The target is the crossover junction endodeoxyribonuclease RuvC from Candidatus Paceibacterota.

Target sequence: MTTIIAIDPGYDRLGWTVVTVDQRKLQLLAYDCIITDRTHNLVQRMSAITAELTALIEQYRPDELAIETLFFARNTTTALKVSEIRGAVIATAIAHNIAVAQYNPMTIKQSVTGHGKADKRGVSKMLRLLFPEIGQVAHDDTMDAIAVAVTHALTAHQIQL

Starting minibinder sequence: SEERERRTQRFLEVQFAFVAAQMSDEERARYIAEARRTLAELEREGLGGSPLARAIRKLLARNQ

Folding the sequences together gives this model.
Amino acid sequence: MTTIIAIDPGYDRLGWTVVTVDQRKLQLLAYDCIITDRTHNLVQRMSAITAELTALIEQYRPDELAIETLFFARNTTTALKVSEIRGAVIATAIAHNIAVAQYNPMTIKQSVTGHGKADKRGVSKMLRLLFPEIGQVAHDDTMDAIAVAVTHALTAHQIQL
Amino acid sequence: SEERERRTQRFLEVQFAFVAAQMSDEERARYIAEARRTLAELEREGLGGSPLARAIRKLLARNQ
């Protein structure tokens, strides 16, 4: 059995999920979104995110962390901030001896729907077939993190027999 | 590639069967209805040959 934590990194919101893979069977253990304080600067937000991520690592003892790779058409202020938060997440995982895997958005969409250009609605429908226990989520970032987890399970764990 | 698609299809087939097997008859009927709607949407979008669509068809065939 392998425990995976998956992250959709962001400045205001960071989606996360914890799943287990056992003999190609994927179970959803937990999911939510870390919401940072709108009055906090980047360093304060990173501090809050890393504290919450460390608590999740201590609670669930994940073997692997999966995270979305950033694609930027332009170097924006928001893109730079998200990149720094992403770096803090990866560094935290490394400090806890957790293996890190990265996936681009096209790979995630193709893995979940079979088409790299599928819209977010198609991804959400597939995820709800995999995990019908998913109720209402306040933020799409949570569903995005679950998509990262599924992509990692498909990529890294399909041939565990 | 084709091999990646085959692996994805097999994974989804196993997952959908695993999920359906844990449901009550009432829950499973709702699940199958949702899966059928999803397949119809995929077909309208030209994705009827996709791994997801193929895995859904297997699920529907086993739960007639």

All structures and effects on binding described here were computed, not measured.

## Variant 1: Q15R and F18W

Both swaps lay in the binder's first helix. Q15 hydrogen-bonded to the backbone of target R24 and L26, while F18 rested against target K25 and Q27. The variant scored far below the starting design, which remained the baseline. No reliable binding pose emerged, so there were no new contacts to inspect. Arginine may have been too long for a site so close to the target's backbone.

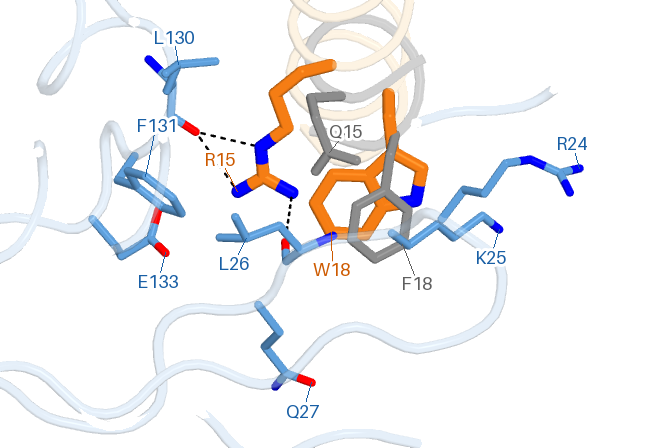
Q15R and F18W near target R24, K25, L26 and Q27, with old side chains in gray, new ones in orange and target residues in blue. Dashes in these pictures mark polar contacts in a single prediction; only those that persist from model to model count as bonds in the text.

## Variant 2: E41A and L52I

E41, in helix 2, formed a salt bridge with target K125, and L52, in helix 3, touched target M126. Together the swaps were expected to hurt, and neither was kept. I52 reached target T113 as well as M126, but A41 only grazed K125. Losing the charge pair probably cost more than the extra packing returned.

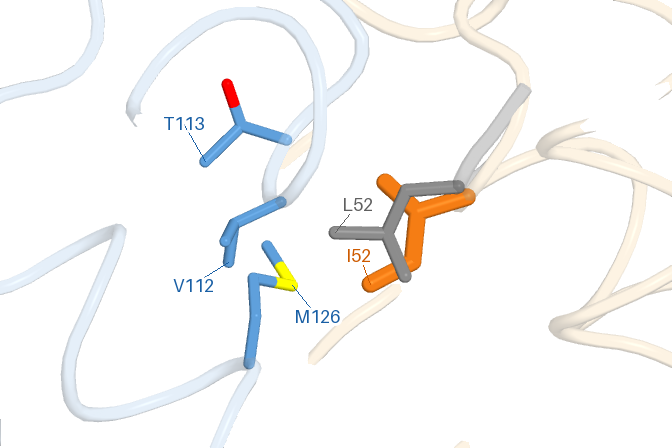
L52I beside target V112, T113 and M126.

## Variant 3: F11Y and L47I

F11, in helix 1, lay against target L26 and L154, whereas the loop residue L47 had no lasting contact. This variant was expected to be a weaker binder and was dropped. I47 met target H115, and Y11 kept L154 but traded L26 for target I159. The added hydroxyl may have suited the nonpolar leucine patch poorly.

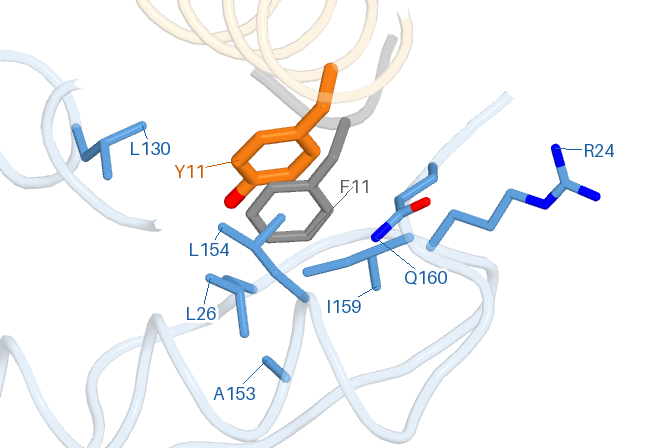
F11Y among target L26, L154 and I159.

## Variant 4: T8Q and V19R

In helix 1, T8 brushed target S111, L154 and Q158, and V19 sat on target P132. The variant scored level with the baseline, which was retained. Q8 hydrogen-bonded to the backbone of target Q110 and S111, and R19 to that of target L26 and L130. Those bonds may only have repaid the cost of immobilizing flexible polar side chains and removing their water.

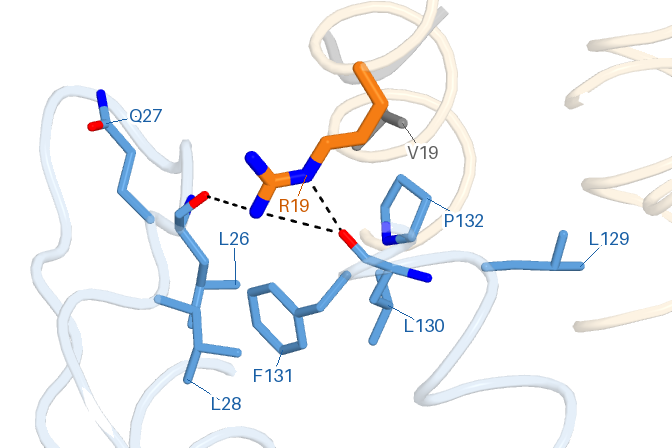
V19R near target L26, L130, F131 and P132.

## Variant 5: T38A and L52W

T38, in helix 2, contacted target K125 and L129, while L52 touched only target M126. The pair was predicted to stabilize the complex and entered the baseline.

A38 kept the K125 contact. W52 spread across target V112, T113, M126 and L130 and hydrogen-bonded to the backbone of target S111 and V112. Elsewhere, binder R7 and Q15 gained hydrogen bonds, and binder L12 lost packing. Tryptophan combines a broad nonpolar face with an NH donor, which likely suited this patch, although its effect was not separated from that of T38A.

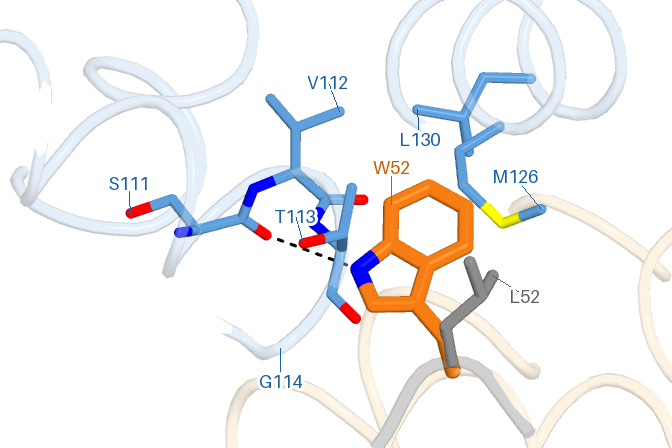
L52W among target S111, V112, T113, M126 and L130.

## Variant 6: V14E and W52L

V14, in helix 1, leaned on target R24, and W52 covered the patch around target V112 and M126. These swaps were predicted to be harmful, so the baseline stood. E14 made a salt bridge with R24, but L52 reached only M126 and offered no side-chain hydrogen bond. The new charge pair apparently could not replace what the tryptophan had supplied.

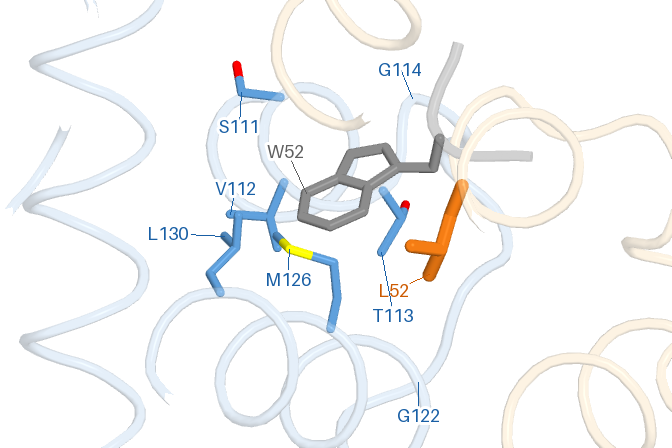
W52L beside target S111, V112, T113 and M126.

## Variant 7: V14L and Q15F

V14 touched target R24, and in this baseline Q15 hydrogen-bonded to the backbone of target L26 and L130. The variant was expected to be a much weaker binder and was discarded. It could not be placed on the target with confidence. A phenyl ring cannot make the amide's hydrogen bonds, making Q15F the likelier cause.

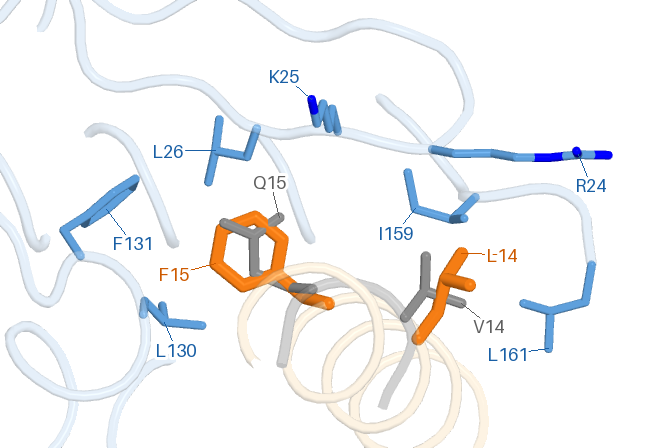
Q15F and V14L near target R24, K25, L26 and L130.

## Variant 8: R7Y and V19T

Near opposite ends of helix 1, R7 hydrogen-bonded to target Q158 and V19 contacted target P132. The swaps were predicted to destabilize the complex severely and were not kept. The binding geometry became uncertain. Tyrosine may have disrupted the Q158 contact, or threonine's hydroxyl may have been poorly matched to the proline ring.

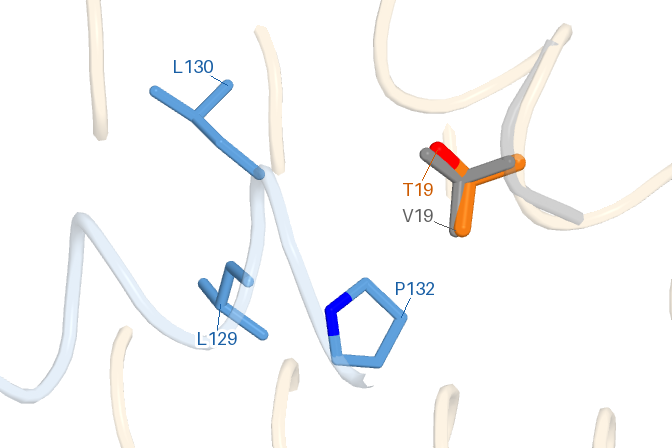
V19T, overlaid on the baseline's pose, near target L129, L130 and P132.

## Variant 9: Q15N and F18W

Q15 bonded to the backbone of target L26 and L130, and F18 lay against target K25 and Q27. This variant was expected to be a stronger binder and became the baseline.

N15 hydrogen-bonded to the backbone of target R24 and L26 while still touching L130, and W18 rested on K25. The shorter amide may have fitted this stretch of backbone more neatly. F18W had also appeared in variant 1, which suggested that Q15R was the trouble there, though the baselines differed.

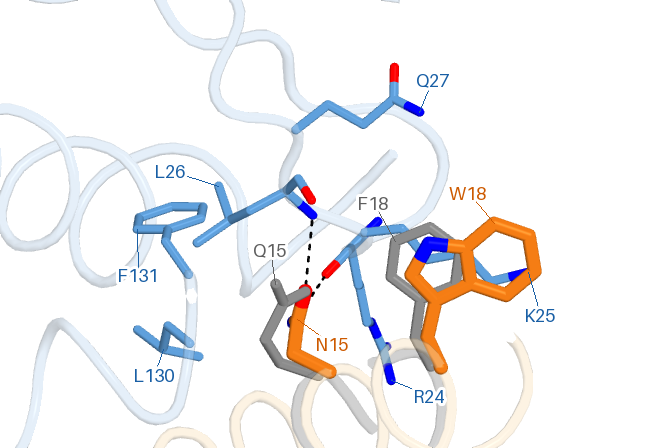
Q15N and F18W beside target R24, K25, L26 and L130.

## Variant 10: N15F and W52L

Both old residues bonded to the target's backbone, N15 at R24 and L26, and W52 at S111 and V112. The variant scored far below the baseline and was set aside. No dependable pose was found. Since a defined pose had survived W52L in variant 6, phenylalanine at binder position 15 probably added to the damage.

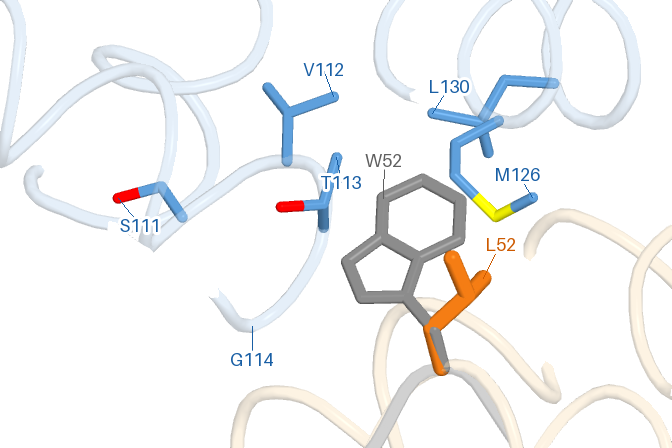
W52L, overlaid on the baseline's pose, near target S111, V112 and M126.

## Variant 11: R7H and R10I

In helix 1, R7 now only skimmed target Q158, and R10 sat near the like-charged target R24. The swaps were expected to hurt badly, and the baseline stayed. Neither new residue held a contact, the binder shifted on the target, and binder A38 came away from target K125. The shift may have outweighed any relief of charge repulsion, but the contacts did not explain why it occurred.

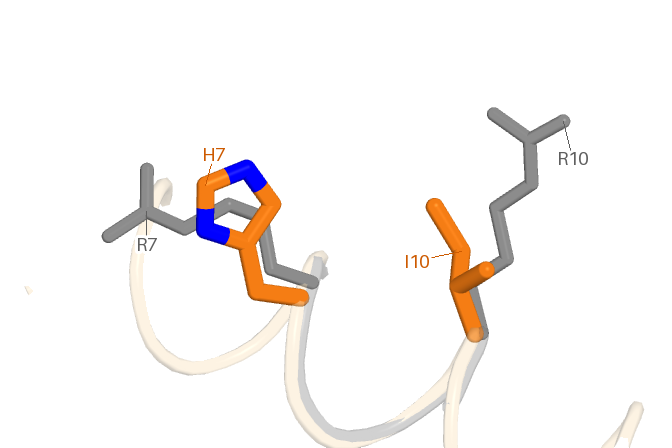
R7H and R10I, with the baseline binder overlaid on the variant's pose.

## Variant 12: R10E and Y31M

R10 lay near target R24. Y31, in helix 2, hydrogen-bonded to the backbone of target L129 and pressed against that residue and target P132. Predicted to be very harmful, the pair was dropped. E10 scarcely reached R24, and M31 made only faint contact with L129. Methionine lacks both the ring and the hydroxyl, whose loss was the likely problem.

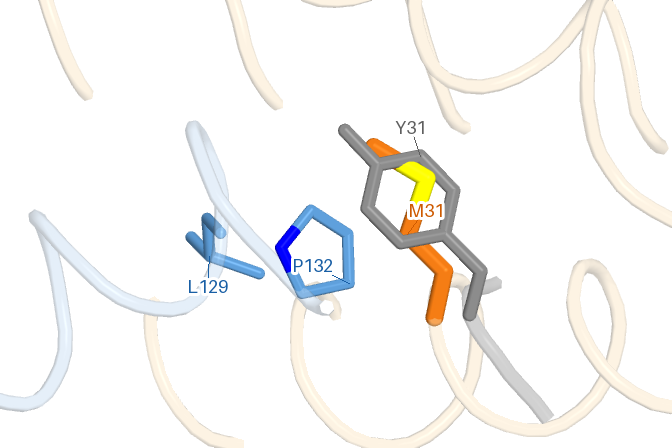
Y31M beside target L129 and P132.

## Variant 13: L12V and A35L

L12, in helix 1, contacted target L130, while A35, in helix 2, just reached target L129. This variant was expected to be a far weaker binder and was not adopted. L35 settled against L129, but V12 lost its contact, as did binder A38 with target K125 and binder I56 with L129. Extra bulk at position 35 may have held its neighbours away from the target.

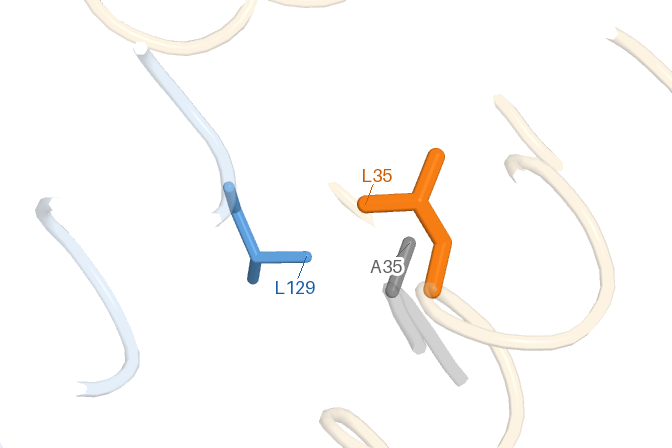
A35L next to target L129.

## Variant 14: F11E and E41Q

F11 nestled among target R24, L26, L154 and Q158, and E41 paired with target K125. The swaps were predicted to destabilize the complex greatly, leaving the baseline unchanged. The model gave no trustworthy arrangement. Putting a charge against the leucines and neutralizing the lysine's partner could each have contributed.

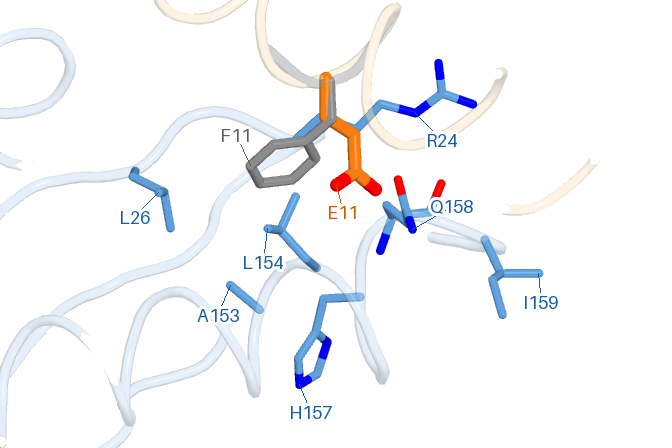
F11E, overlaid on the baseline's pose, among target R24, L26, L154 and Q158.

## Variant 15: R7L and N15F

R7 lightly touched target Q158, and N15 bonded to the backbone of target R24 and L26. Scoring far below the baseline, this variant was discarded. Its placement was uncertain, as in every variant with phenylalanine at binder position 15. That recurrence with different partner swaps pointed to a need for a compact amide there.

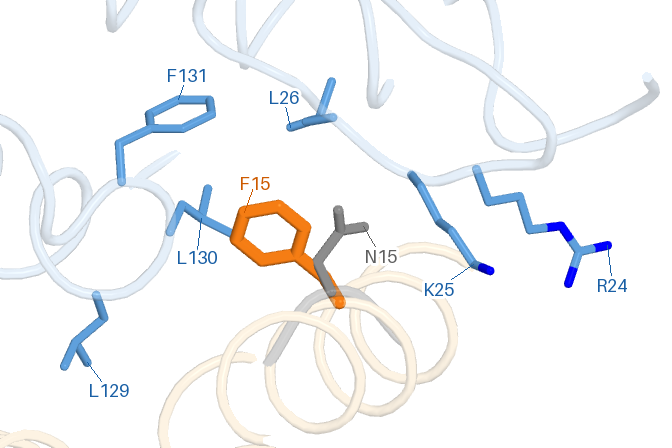
N15F, overlaid on the baseline's pose, near target R24, L26 and L130.

## Variant 16: L12I and L42N

L12 touched target L130, and L42, in helix 2, touched target M126. The pair was expected to hurt and was not kept. I12 held no steady contact and N42 hardly met M126, although binder T8, W52 and I56 gained packing. Asparagine was probably too polar for the methionine. Isoleucine, like valine earlier, branches close to the backbone and may have fitted position 12 poorly.

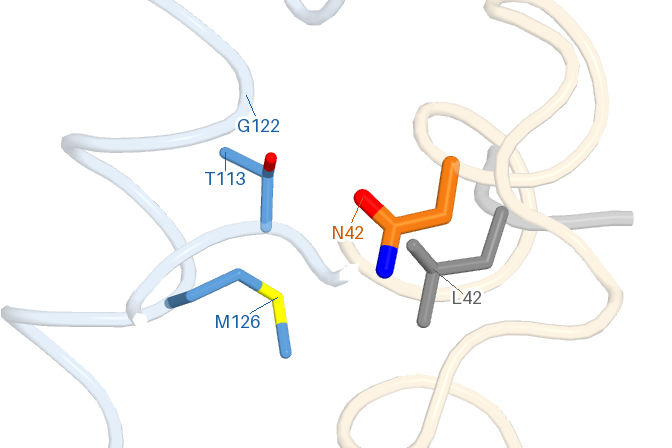
L42N near target T113, G122 and M126.

## Variant 17: R10W and L47N

R10 sat close to target R24, and L47 by now rested on target H115. The swaps were predicted to be harmless but offered no gain, so the baseline remained. W10 lay against R24 and N47 kept the H115 contact, while binder N15 lost its packing with target L130. Neither R10 nor L47 seemed essential, which cast more suspicion on R7H and Y31M in variants 11 and 12.

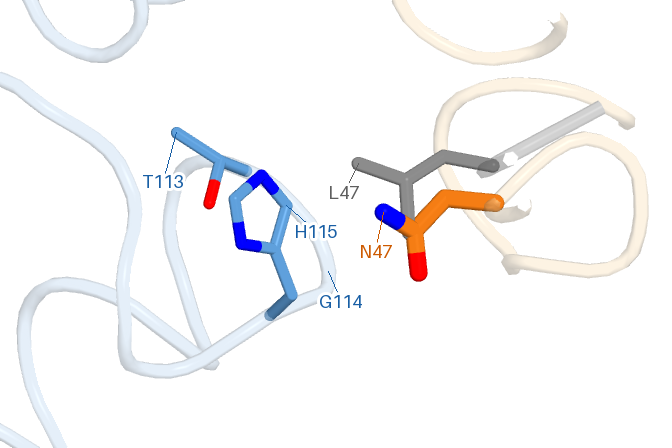
L47N beside target T113, G114 and H115.

## Variant 18: E41D and L47A

E41 formed the salt bridge with target K125, and L47 contacted target H115. Shortening both side chains was predicted to be helpful, and the variant became the baseline.

D41 preserved the salt bridge, unlike the earlier alanine, and A47 still touched H115. Binder E45 now lay against H115 and hydrogen-bonded to it, while binder F11 gained target V21. The smaller residues may have made room for E45, an example of how swaps can act through an unchanged neighbour.

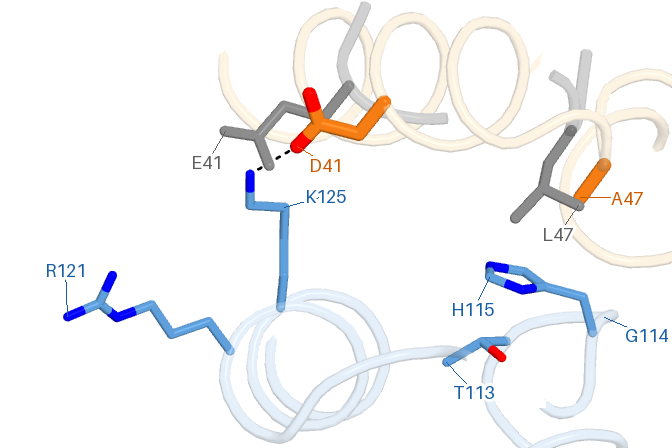
L47A and E41D near target G114, H115, R121 and K125.

## Variant 19: R7V and A47Y

R7 lay along target Q158 and I159, and A47 touched target H115. The variant was expected to be a weaker binder and was dropped. V7 contacted target L161 instead, and Y47 stayed on H115. However, binder T8 lost a hydrogen bond to Q158, binder F11 left target V21, and binder E45 lost its packing on H115. Tyrosine may have crowded E45, while valine lacked arginine's reach.

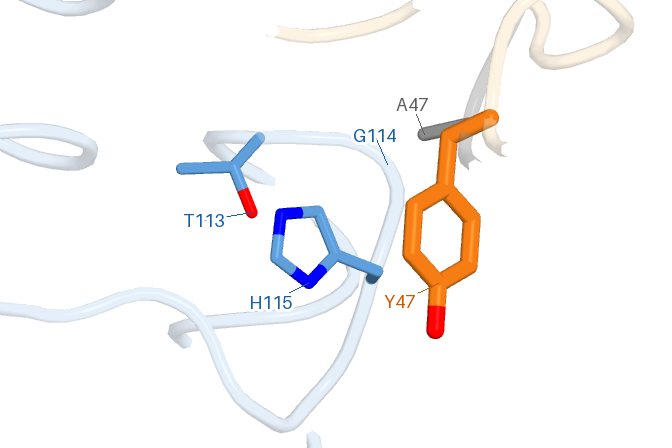
A47Y beside target T113, G114 and H115.

## The final design

The best design was variant 18, which carried Q15N, F18W, T38A, E41D, L47A and L52W. It scored far above the starting design, and its interface was predicted with confidence.

Final sequence: SEERERRTQRFLEVNFAWVAAQMSDEERARYIAEARRALADLEREGAGGSPWARAIRKLLARNQ

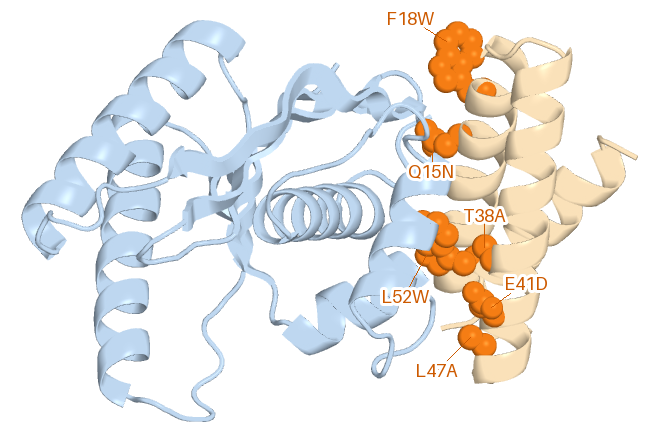
The whole final complex, with the target in pale blue, the binder in pale orange and side chains that differ from the start as orange spheres.

## What this target wanted

Because swaps came in pairs, preferences at single positions remained inferences. In binder helix 1, the predictions favored phenylalanine at 11 against target L26 and L154, leucine at 12, and a small amide at 15 to bond with the backbone of target R24 and L26. An aromatic ring at 18 covered target K25.

In helices 2 and 3, they favored tyrosine at 31 against target L129 and tryptophan at 52 over target V112, T113, M126 and L130, each combining packing with a hydrogen bond to the target's backbone. They also favored an acid at binder position 41 for target K125 and leucine at 42 for target M126, with alanines at 38 and 47 in the best combination.

The predictions disfavored pairs of swaps that put phenylalanine or arginine at binder position 15, added polarity at 11 or 42, added bulk at 35, removed the charge at 41, or replaced binder R7, L12, Y31 or W52. New contacts alone were often not enough: the favored designs kept the nonpolar patches covered, the target's backbone hydrogen-bonded and the salt bridge to target K125 intact.